# Nanobody replacements against a bacterial acylphosphatase

This site on bacterial acylphosphatase poses a mixed chemical problem. Acidic side chains and an arginine lie among a tyrosine, a leucine and exposed backbone, so a binder must cover nonpolar surface while accommodating charges and hydrogen-bonding groups that water would otherwise satisfy.

Target sequence: MMRLEAKIKGVVQGVGYRFYTVRKAREYGLVGYVKNLPNGNVLVVAEGEKGLLEDFLNDLRIGPYGAHVSGVEVNWSERTEGFKDFTVAF

Starting nanobody: QVQLVESGGGMVQPGGSLRLSCAASGFTFSDYVMAWVRRAPGKGPEWVSTIIGSGSTTYYADSVKGRFTISRDNAKNTLYLQMNSLKPEDTALYYCARNVFGGNPFSPSGYAYWGQGTQVTVSS

Structure prediction before any mutation:
């Protein structure tokens, strides 16, 4: 069980990125949250098995139609918060 | 209510093939990670293969890699396991299982909903 924190840079707010992220996380059975950051980036926090998280991260680099992902800052840890679902946070 | 009904098991000689099916109902099938788990006589459950909700990513236990293929048809709410090059050690009751969110998808403990199983027997 691992924790992924990903900061998504680019044209990623107002383009359906958070809804894309929730849909993808559910397809992998992951828990956590996604939220818009004040600086225009998107923060994704996800918990699950590392192999699934790596595949999920690849989908985050793509994003939905209309988004332009210019970079992703990735942090891994073994610390988990015990989320029960995957949600949009504010 | 979640229902999972496996079928396609049977008796086959070593080296043979079988295709298992699992009909799913009572939930939005495409939202869930699904797996095949097997239980050999006198043994505990063993994870076999896992597929994500979209069907685009699959995972296999080392003992079955290259011989088994998991797939799903989300339009038909059906999970499949194509089993080739079967060996006597593949003899088991094969279960279709639905993951719980946050569960370990590579362990039987990550699954809370199970079918009744379909028997696969590989014997001369």
């Amino acid at each position: 069980m691992m924790r992924l924190e990903a900061k998504i840079k680019g044209v990623v707010q107002g383009v359906g990125y958070r809804f894309y992220t929730v849909r993808k996380a559910r397809e992998y059975g992951l828990v956590g949250y996604v939220k818009n950051l004040p600086n225009g980036n998107v923060l994704v926090v996800a918990e699950g098995e590392k192999g699934l998280l790596e595949d999920f991260l690849n989908d985050l680099r793509i994003g939905p139609y209309g988004a332009h992902v210019s970079g992703v800052e990735v942090n891994w840890s073994e610390r988990t918060e015990g989320f029960k679902d995957f949600t949009v946070a504010f | 209510q979640v229902q999972l009904v496996e079928s396609g098991g049977g008796m086959v000689q070593p080296g043979g093939s079988l295709r298992l099916s699992c009909a799913a109902s009572g939930f939005t099938f495409s939202d869930y990670v699904m797996a095949w788990v097997r239980r050999a006589p006198g043994k505990g459950p063993e994870w076999v293969s896992t597929i994500i909700g979209s069907g685009s990513t699959t995972y296999y236990a080392d003992s079955v890699k290259g011989r088994f293929t998991i797939s799903r048809d989300n339009a038909k709410n059906t999970l499949y396991l194509q089993m080739n090059s079967l060996k006597p050690e593949d003899t088991a009751l094969y279960y279709c299982a639905r993951n719980v969110f946050g569960g370990n998808p590579f362990s039987p403990s990550g699954y809370a909903y199970w079918g009744q199983g379909t028997q696969v027997t590989v014997s001369s």

Numbering runs sequentially along each chain, without an antibody scheme. Every structure and binding outcome here is predicted, and none is measured.

Initially, the nanobody's first binding loop, CDR1, meets target Tyr28. CDR2 spans target helix residues Glu27, Tyr28, Leu52 and Asp55, while CDR3 reaches Arg26, Gly29, Glu49 and Leu52. Each trial makes replacements in the nanobody and is compared with the parent sequence, the best design so far.

Trial 1. Gly53→Arg in CDR2 comes out far behind in the prediction. Gly53 forms a backbone-to-backbone hydrogen bond with target Glu27, whereas the variant has no reliable placement. Such a close approach may leave little room for a long side chain.

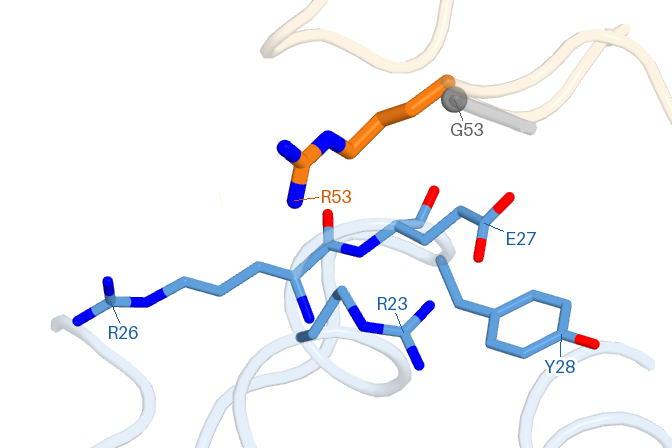
Gly53→Arg near target Arg23, Arg26, Glu27 and Tyr28, with the old side chain gray, the new one orange and target residues blue. Here and below, any dashes link polar atoms that lie close in one sampled model; the description keeps to bonds found in a majority of the models.

Trial 2. Pro105→Leu in CDR3 makes the nanobody less likely to bind, by the model. Proline rests against target Glu49 and Leu52; with leucine, the complex is uncertain. Both are nonpolar, so the loss may reflect proline's compact shape or its restraint on the loop.

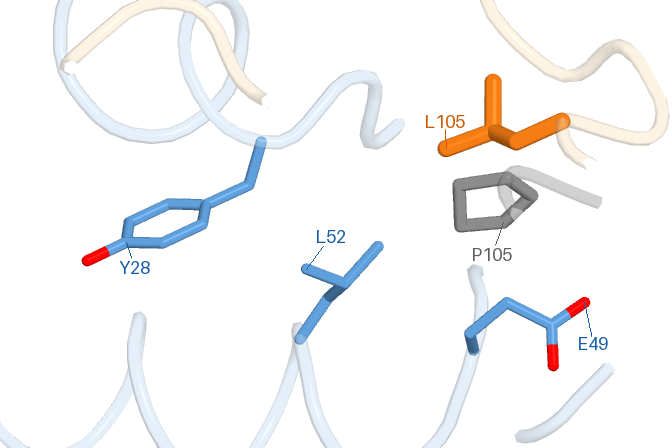
Pro105→Leu beside target Tyr28, Glu49 and Leu52.

Trial 3. With Val33→Tyr in CDR1, the design falls behind in the prediction. Valine lies against target Tyr28, and the variant finds no dependable binding position. An aromatic ring is probably too large for this space.

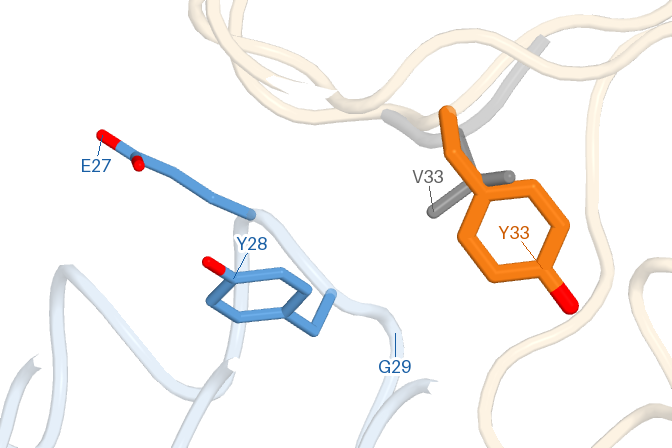
Val33→Tyr with target Glu27, Tyr28 and Gly29.

Trial 4. Asn99→His and Phe101→Arg, both in CDR3, together come out far ahead in the prediction. His99 sits against target Gly29, which asparagine only grazes. Arg101 keeps phenylalanine's contacts with target Arg26 and Gly29, although it brings positive charge near Arg26. Binder Asn104 loses contact with target Glu49. Closer coverage of Gly29 may help, but neither replacement can be credited alone. Both enter the parent sequence.

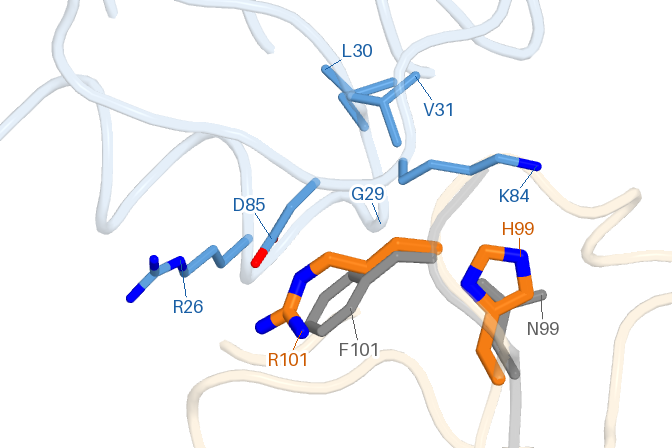
Asn99→His and Phe101→Arg among target Arg26, Gly29, Val31 and Asp85.

Trial 5. Ile52→Thr and Gly53→Asn in CDR2, with Arg101→Leu in CDR3, leave the design far less likely to bind, by the model. In the parent sequence, these positions meet target Tyr28, the Glu27 backbone, and Arg26 and Gly29, respectively. The variant cannot be placed with confidence. Lost nonpolar contact, crowding at position 53 or removal of the charge could each contribute.

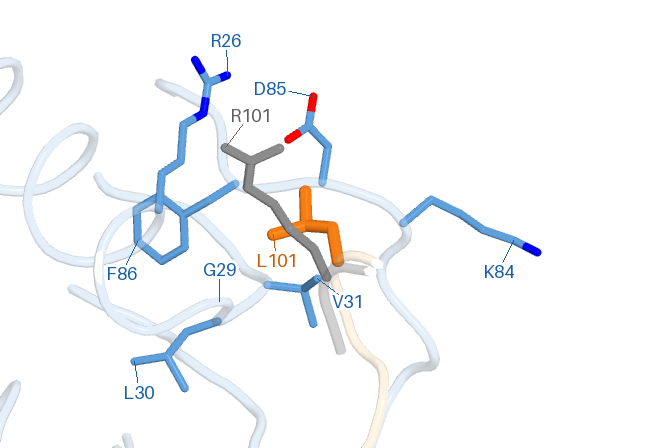
Arg101→Leu near target Arg26, Gly29, Val31 and Asp85.

Trial 6. Ser54→Asn in CDR2 comes out about level in the prediction. Serine by now only brushes target Glu27, while asparagine lies against it and forms a hydrogen bond. That bond may merely repay the cost of displacing water. The parent sequence keeps serine.

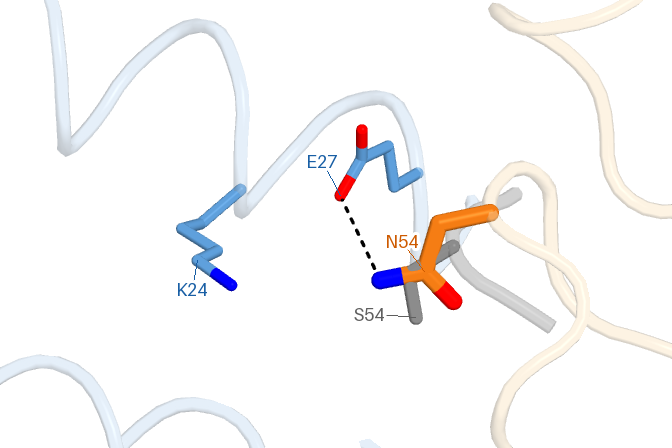
Ser54→Asn beside target Lys24 and Glu27.

Trial 7. Ser30→Glu in CDR1 and Gly102→Phe in CDR3 put the design far behind in the prediction. Ser30 skims target Glu27, and Gly102 hydrogen-bonds to target Gly29, backbone to backbone. No trustworthy complex emerges for the variant. Phenylalanine could obstruct the backbone pairing, and glutamate could repel Glu27.

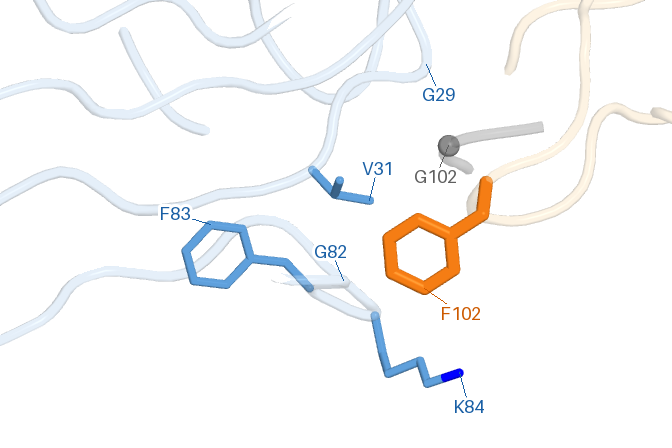
Gly102→Phe, laid onto the earlier design's pose, near target Gly29, Val31, Gly82, Phe83 and Lys84.

Trial 8. After Asp31→Glu in CDR1, the nanobody is more likely to bind, by the model. Aspartate scarcely reaches target Arg26 and Glu27, whereas glutamate settles against Arg26. The extra methylene plausibly gives the acid the reach it needs toward this positive residue. Glu31 is carried forward.

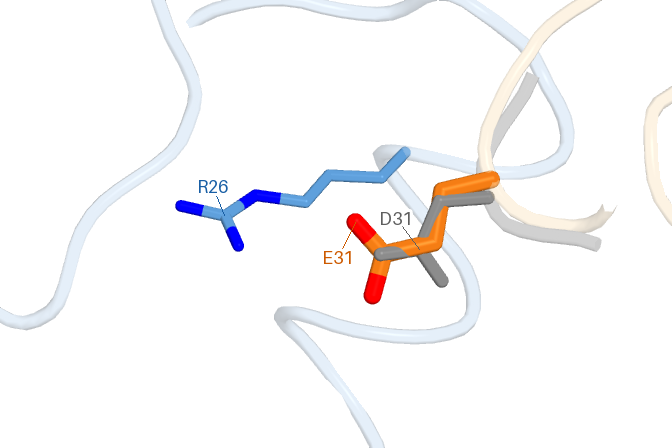
Asp31→Glu beside target Arg26.

Trial 9. Arg101→Lys in CDR3 lands far behind in the prediction. In the current parent sequence, Arg101 contacts target Arg26 and Gly29 and also forms a salt bridge with target Asp85. The lysine variant has no reliable arrangement. Positive charge alone thus seems insufficient, and arginine's longer reach and flat guanidinium group may matter.

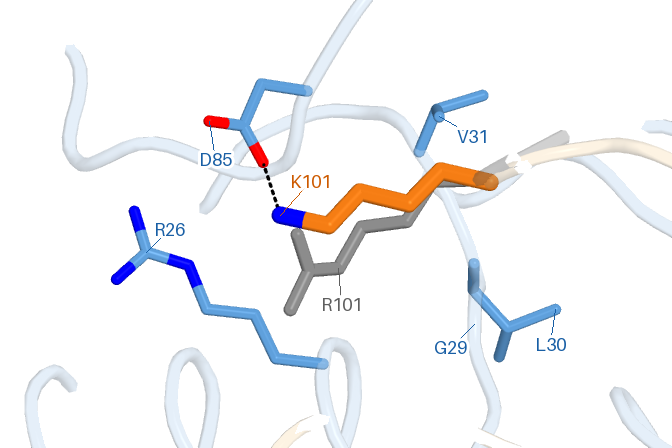
Arg101→Lys with target Arg26, Gly29, Val31 and Asp85.

Trial 10. His99→Tyr in CDR3 makes binding far less likely, by the model. Histidine fits against target Gly29, but with tyrosine the nanobody's position is unresolved. The larger ring may not fit so near the target backbone.

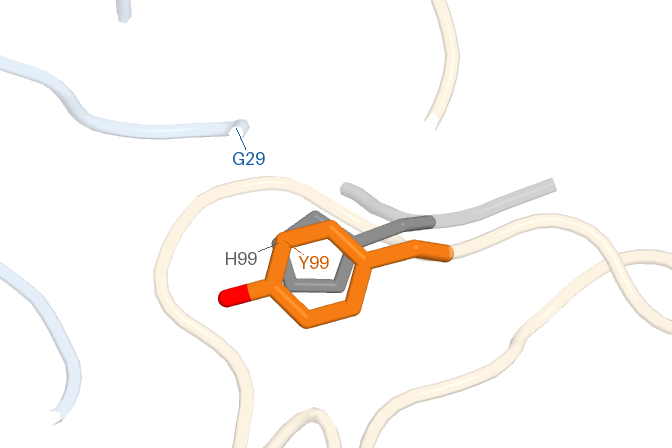
His99→Tyr beside target Gly29.

Trial 11. Ile52→Val in CDR2, with Val100→Ala and Gly103→Ala in CDR3, comes out ahead in the prediction. Valine preserves isoleucine's contact with target Tyr28, and positions 100 and 103 make no persistent target contact before or after. The contacts do not explain the gain. All three replacements join the parent sequence.

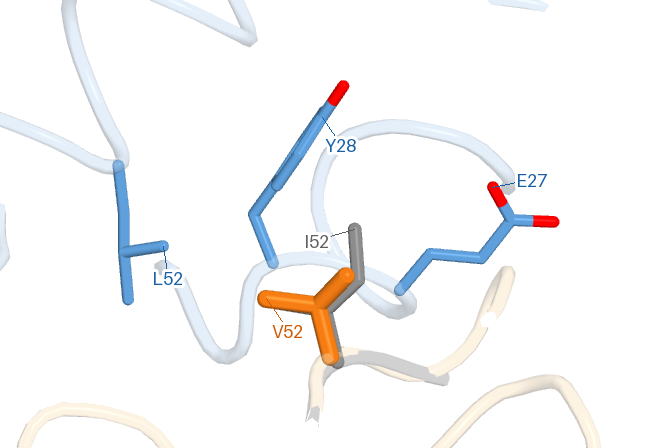
Ile52→Val near target Glu27, Tyr28 and Leu52.

Trial 12. With Ser30→Gly in CDR1 and Arg101→Phe in CDR3, the design is far less likely to bind, by the model. Position 30 still grazes target Glu27. Phenylalanine covers target Arg26 and Gly29 but cannot form the salt bridge to Asp85. Binder Glu31 also loses its contact with Arg26, which by now includes a salt bridge. These losses probably outweigh any relief of repulsion between the arginines, though the replacements are not tested separately.

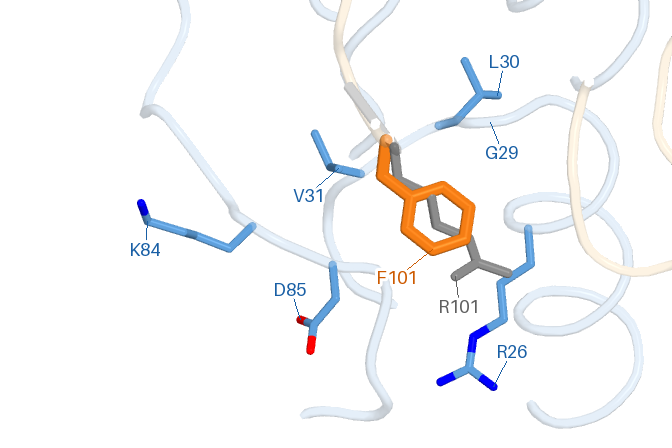
Arg101→Phe among target Arg26, Gly29, Lys84 and Asp85.

Trial 13. Tyr32→Ala in CDR1, with His99→Tyr and Phe106→Trp in CDR3, falls far behind in the prediction. In the parent sequence, Tyr32 lightly touches target Arg26, His99 meets Gly29, and Phe106 now leans on Glu49. The variant's placement is uncertain. Tyr99 could suffice for the loss, given trial 10, so little can be inferred about the other replacements.

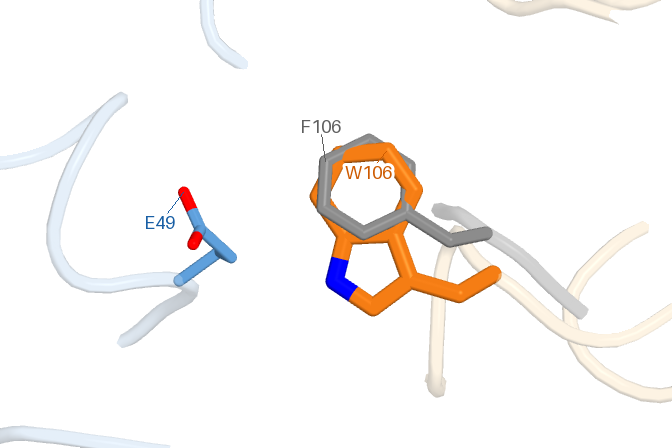
Phe106→Trp, laid onto the earlier design's pose, beside target Glu49.

Trial 14. Thr57→Ile in CDR2, with Arg101→Gly and Gly102→Pro in CDR3, gives a design far less likely to bind, by the model. Thr57 has only marginal contact with target Asp55, while Arg101 bridges to Asp85 and Gly102 pairs with Gly29. The variant yields no dependable complex. Glycine cannot make the salt bridge, and proline restricts the backbone and lacks an amide hydrogen, so either could disrupt this loop's fit.

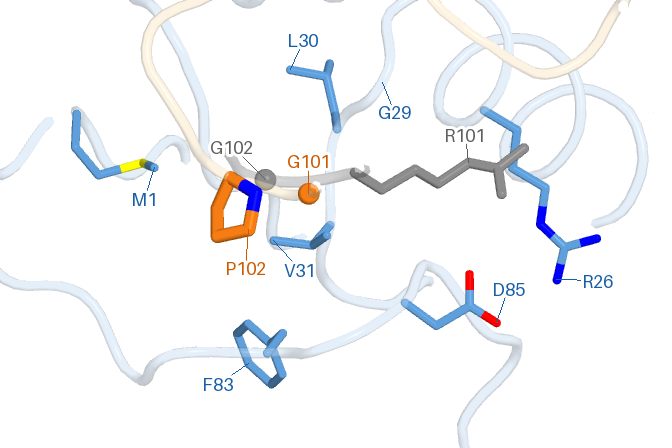
Arg101→Gly and Gly102→Pro near target Arg26, Gly29, Val31 and Asp85.

Trial 15. Tyr59→Arg in CDR2 moves the design ahead in the prediction. Tyrosine touches target Leu52, though its initial hydrogen bond to Asp55 is already gone. Arginine makes no lasting target contact, but binder Val52 now reaches Leu52. The loop may settle better, or arginine may be attracted at a distance to this acidic surface. Arg59 is kept in the parent sequence.

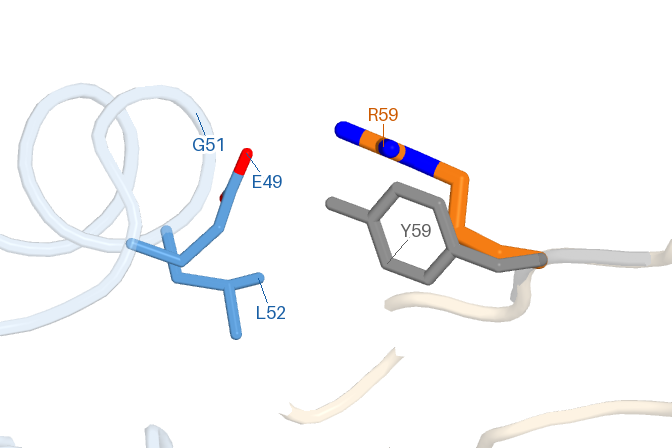
Tyr59→Arg with target Glu49, Gly51 and Leu52.

Trial 16. His99→Asn and Arg101→Gly in CDR3 come out far behind in the prediction. Asparagine only skims target Gly29. Glycine makes glancing contact with target Gly29 and Val31, giving up arginine's contact with Arg26 and its salt bridge to Asp85. Both smaller residues appear to leave this patch poorly covered, and their shares of the loss are unknown.

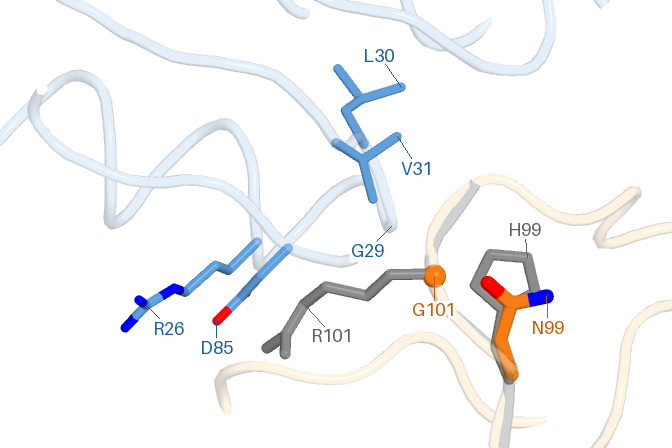
His99→Asn and Arg101→Gly near target Arg26, Gly29, Val31 and Asp85.

The best design overall is that of trial 15: QVQLVESGGGMVQPGGSLRLSCAASGFTFSEYVMAWVRRAPGKGPEWVSTIVGSGSTTRYADSVKGRFTISRDNAKNTLYLQMNSLKPEDTALYYCARHARGANPFSPSGYAYWGQGTQVTVSS

It carries Asp31→Glu, Ile52→Val, Tyr59→Arg, Asn99→His, Val100→Ala, Phe101→Arg and Gly103→Ala. By the model, it is far more likely to bind than the starting nanobody, and its interface is predicted with confidence.

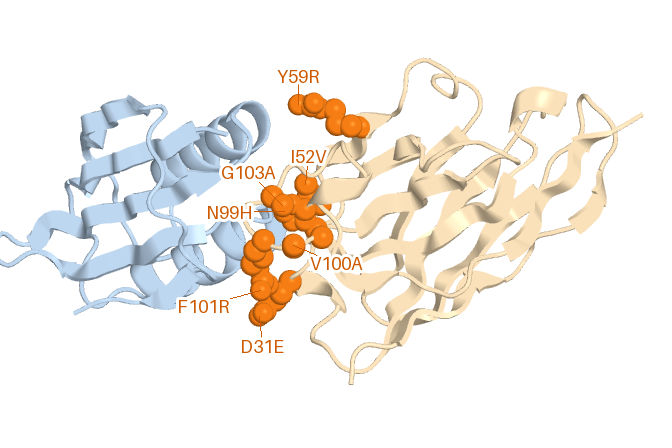
The final complex, with the target pale blue, the binder pale orange and side chains that differ from the start as orange spheres.

Against this target, the predictions favor a binder that follows the stretch from target Arg26 to Gly29 closely. Binder Gly53 and Gly102 pair with the backbones of target Glu27 and Gly29, while a medium-sized ring, His99, covers Gly29. Compact nonpolar side chains at binder positions 33 and 52 suit target Tyr28. Charged residues appear to need the right reach and shape: glutamate at binder position 31 for target Arg26, and arginine at 101 for target Asp85. Binder Pro105 and Phe106 rest against target Glu49, and binder Thr57 contacts target Leu52 and hydrogen-bonds to Asp55. Arginine is preferred to tyrosine at binder position 59, even without a steady contact.

The predictions disfavor tyrosine at binder positions 33 and 99, arginine at 53, lysine at 101 and leucine at 105, each tested alone. Replacing Gly102 or putting an uncharged residue at 101 also looks unfavorable, though that evidence comes only from combined replacements.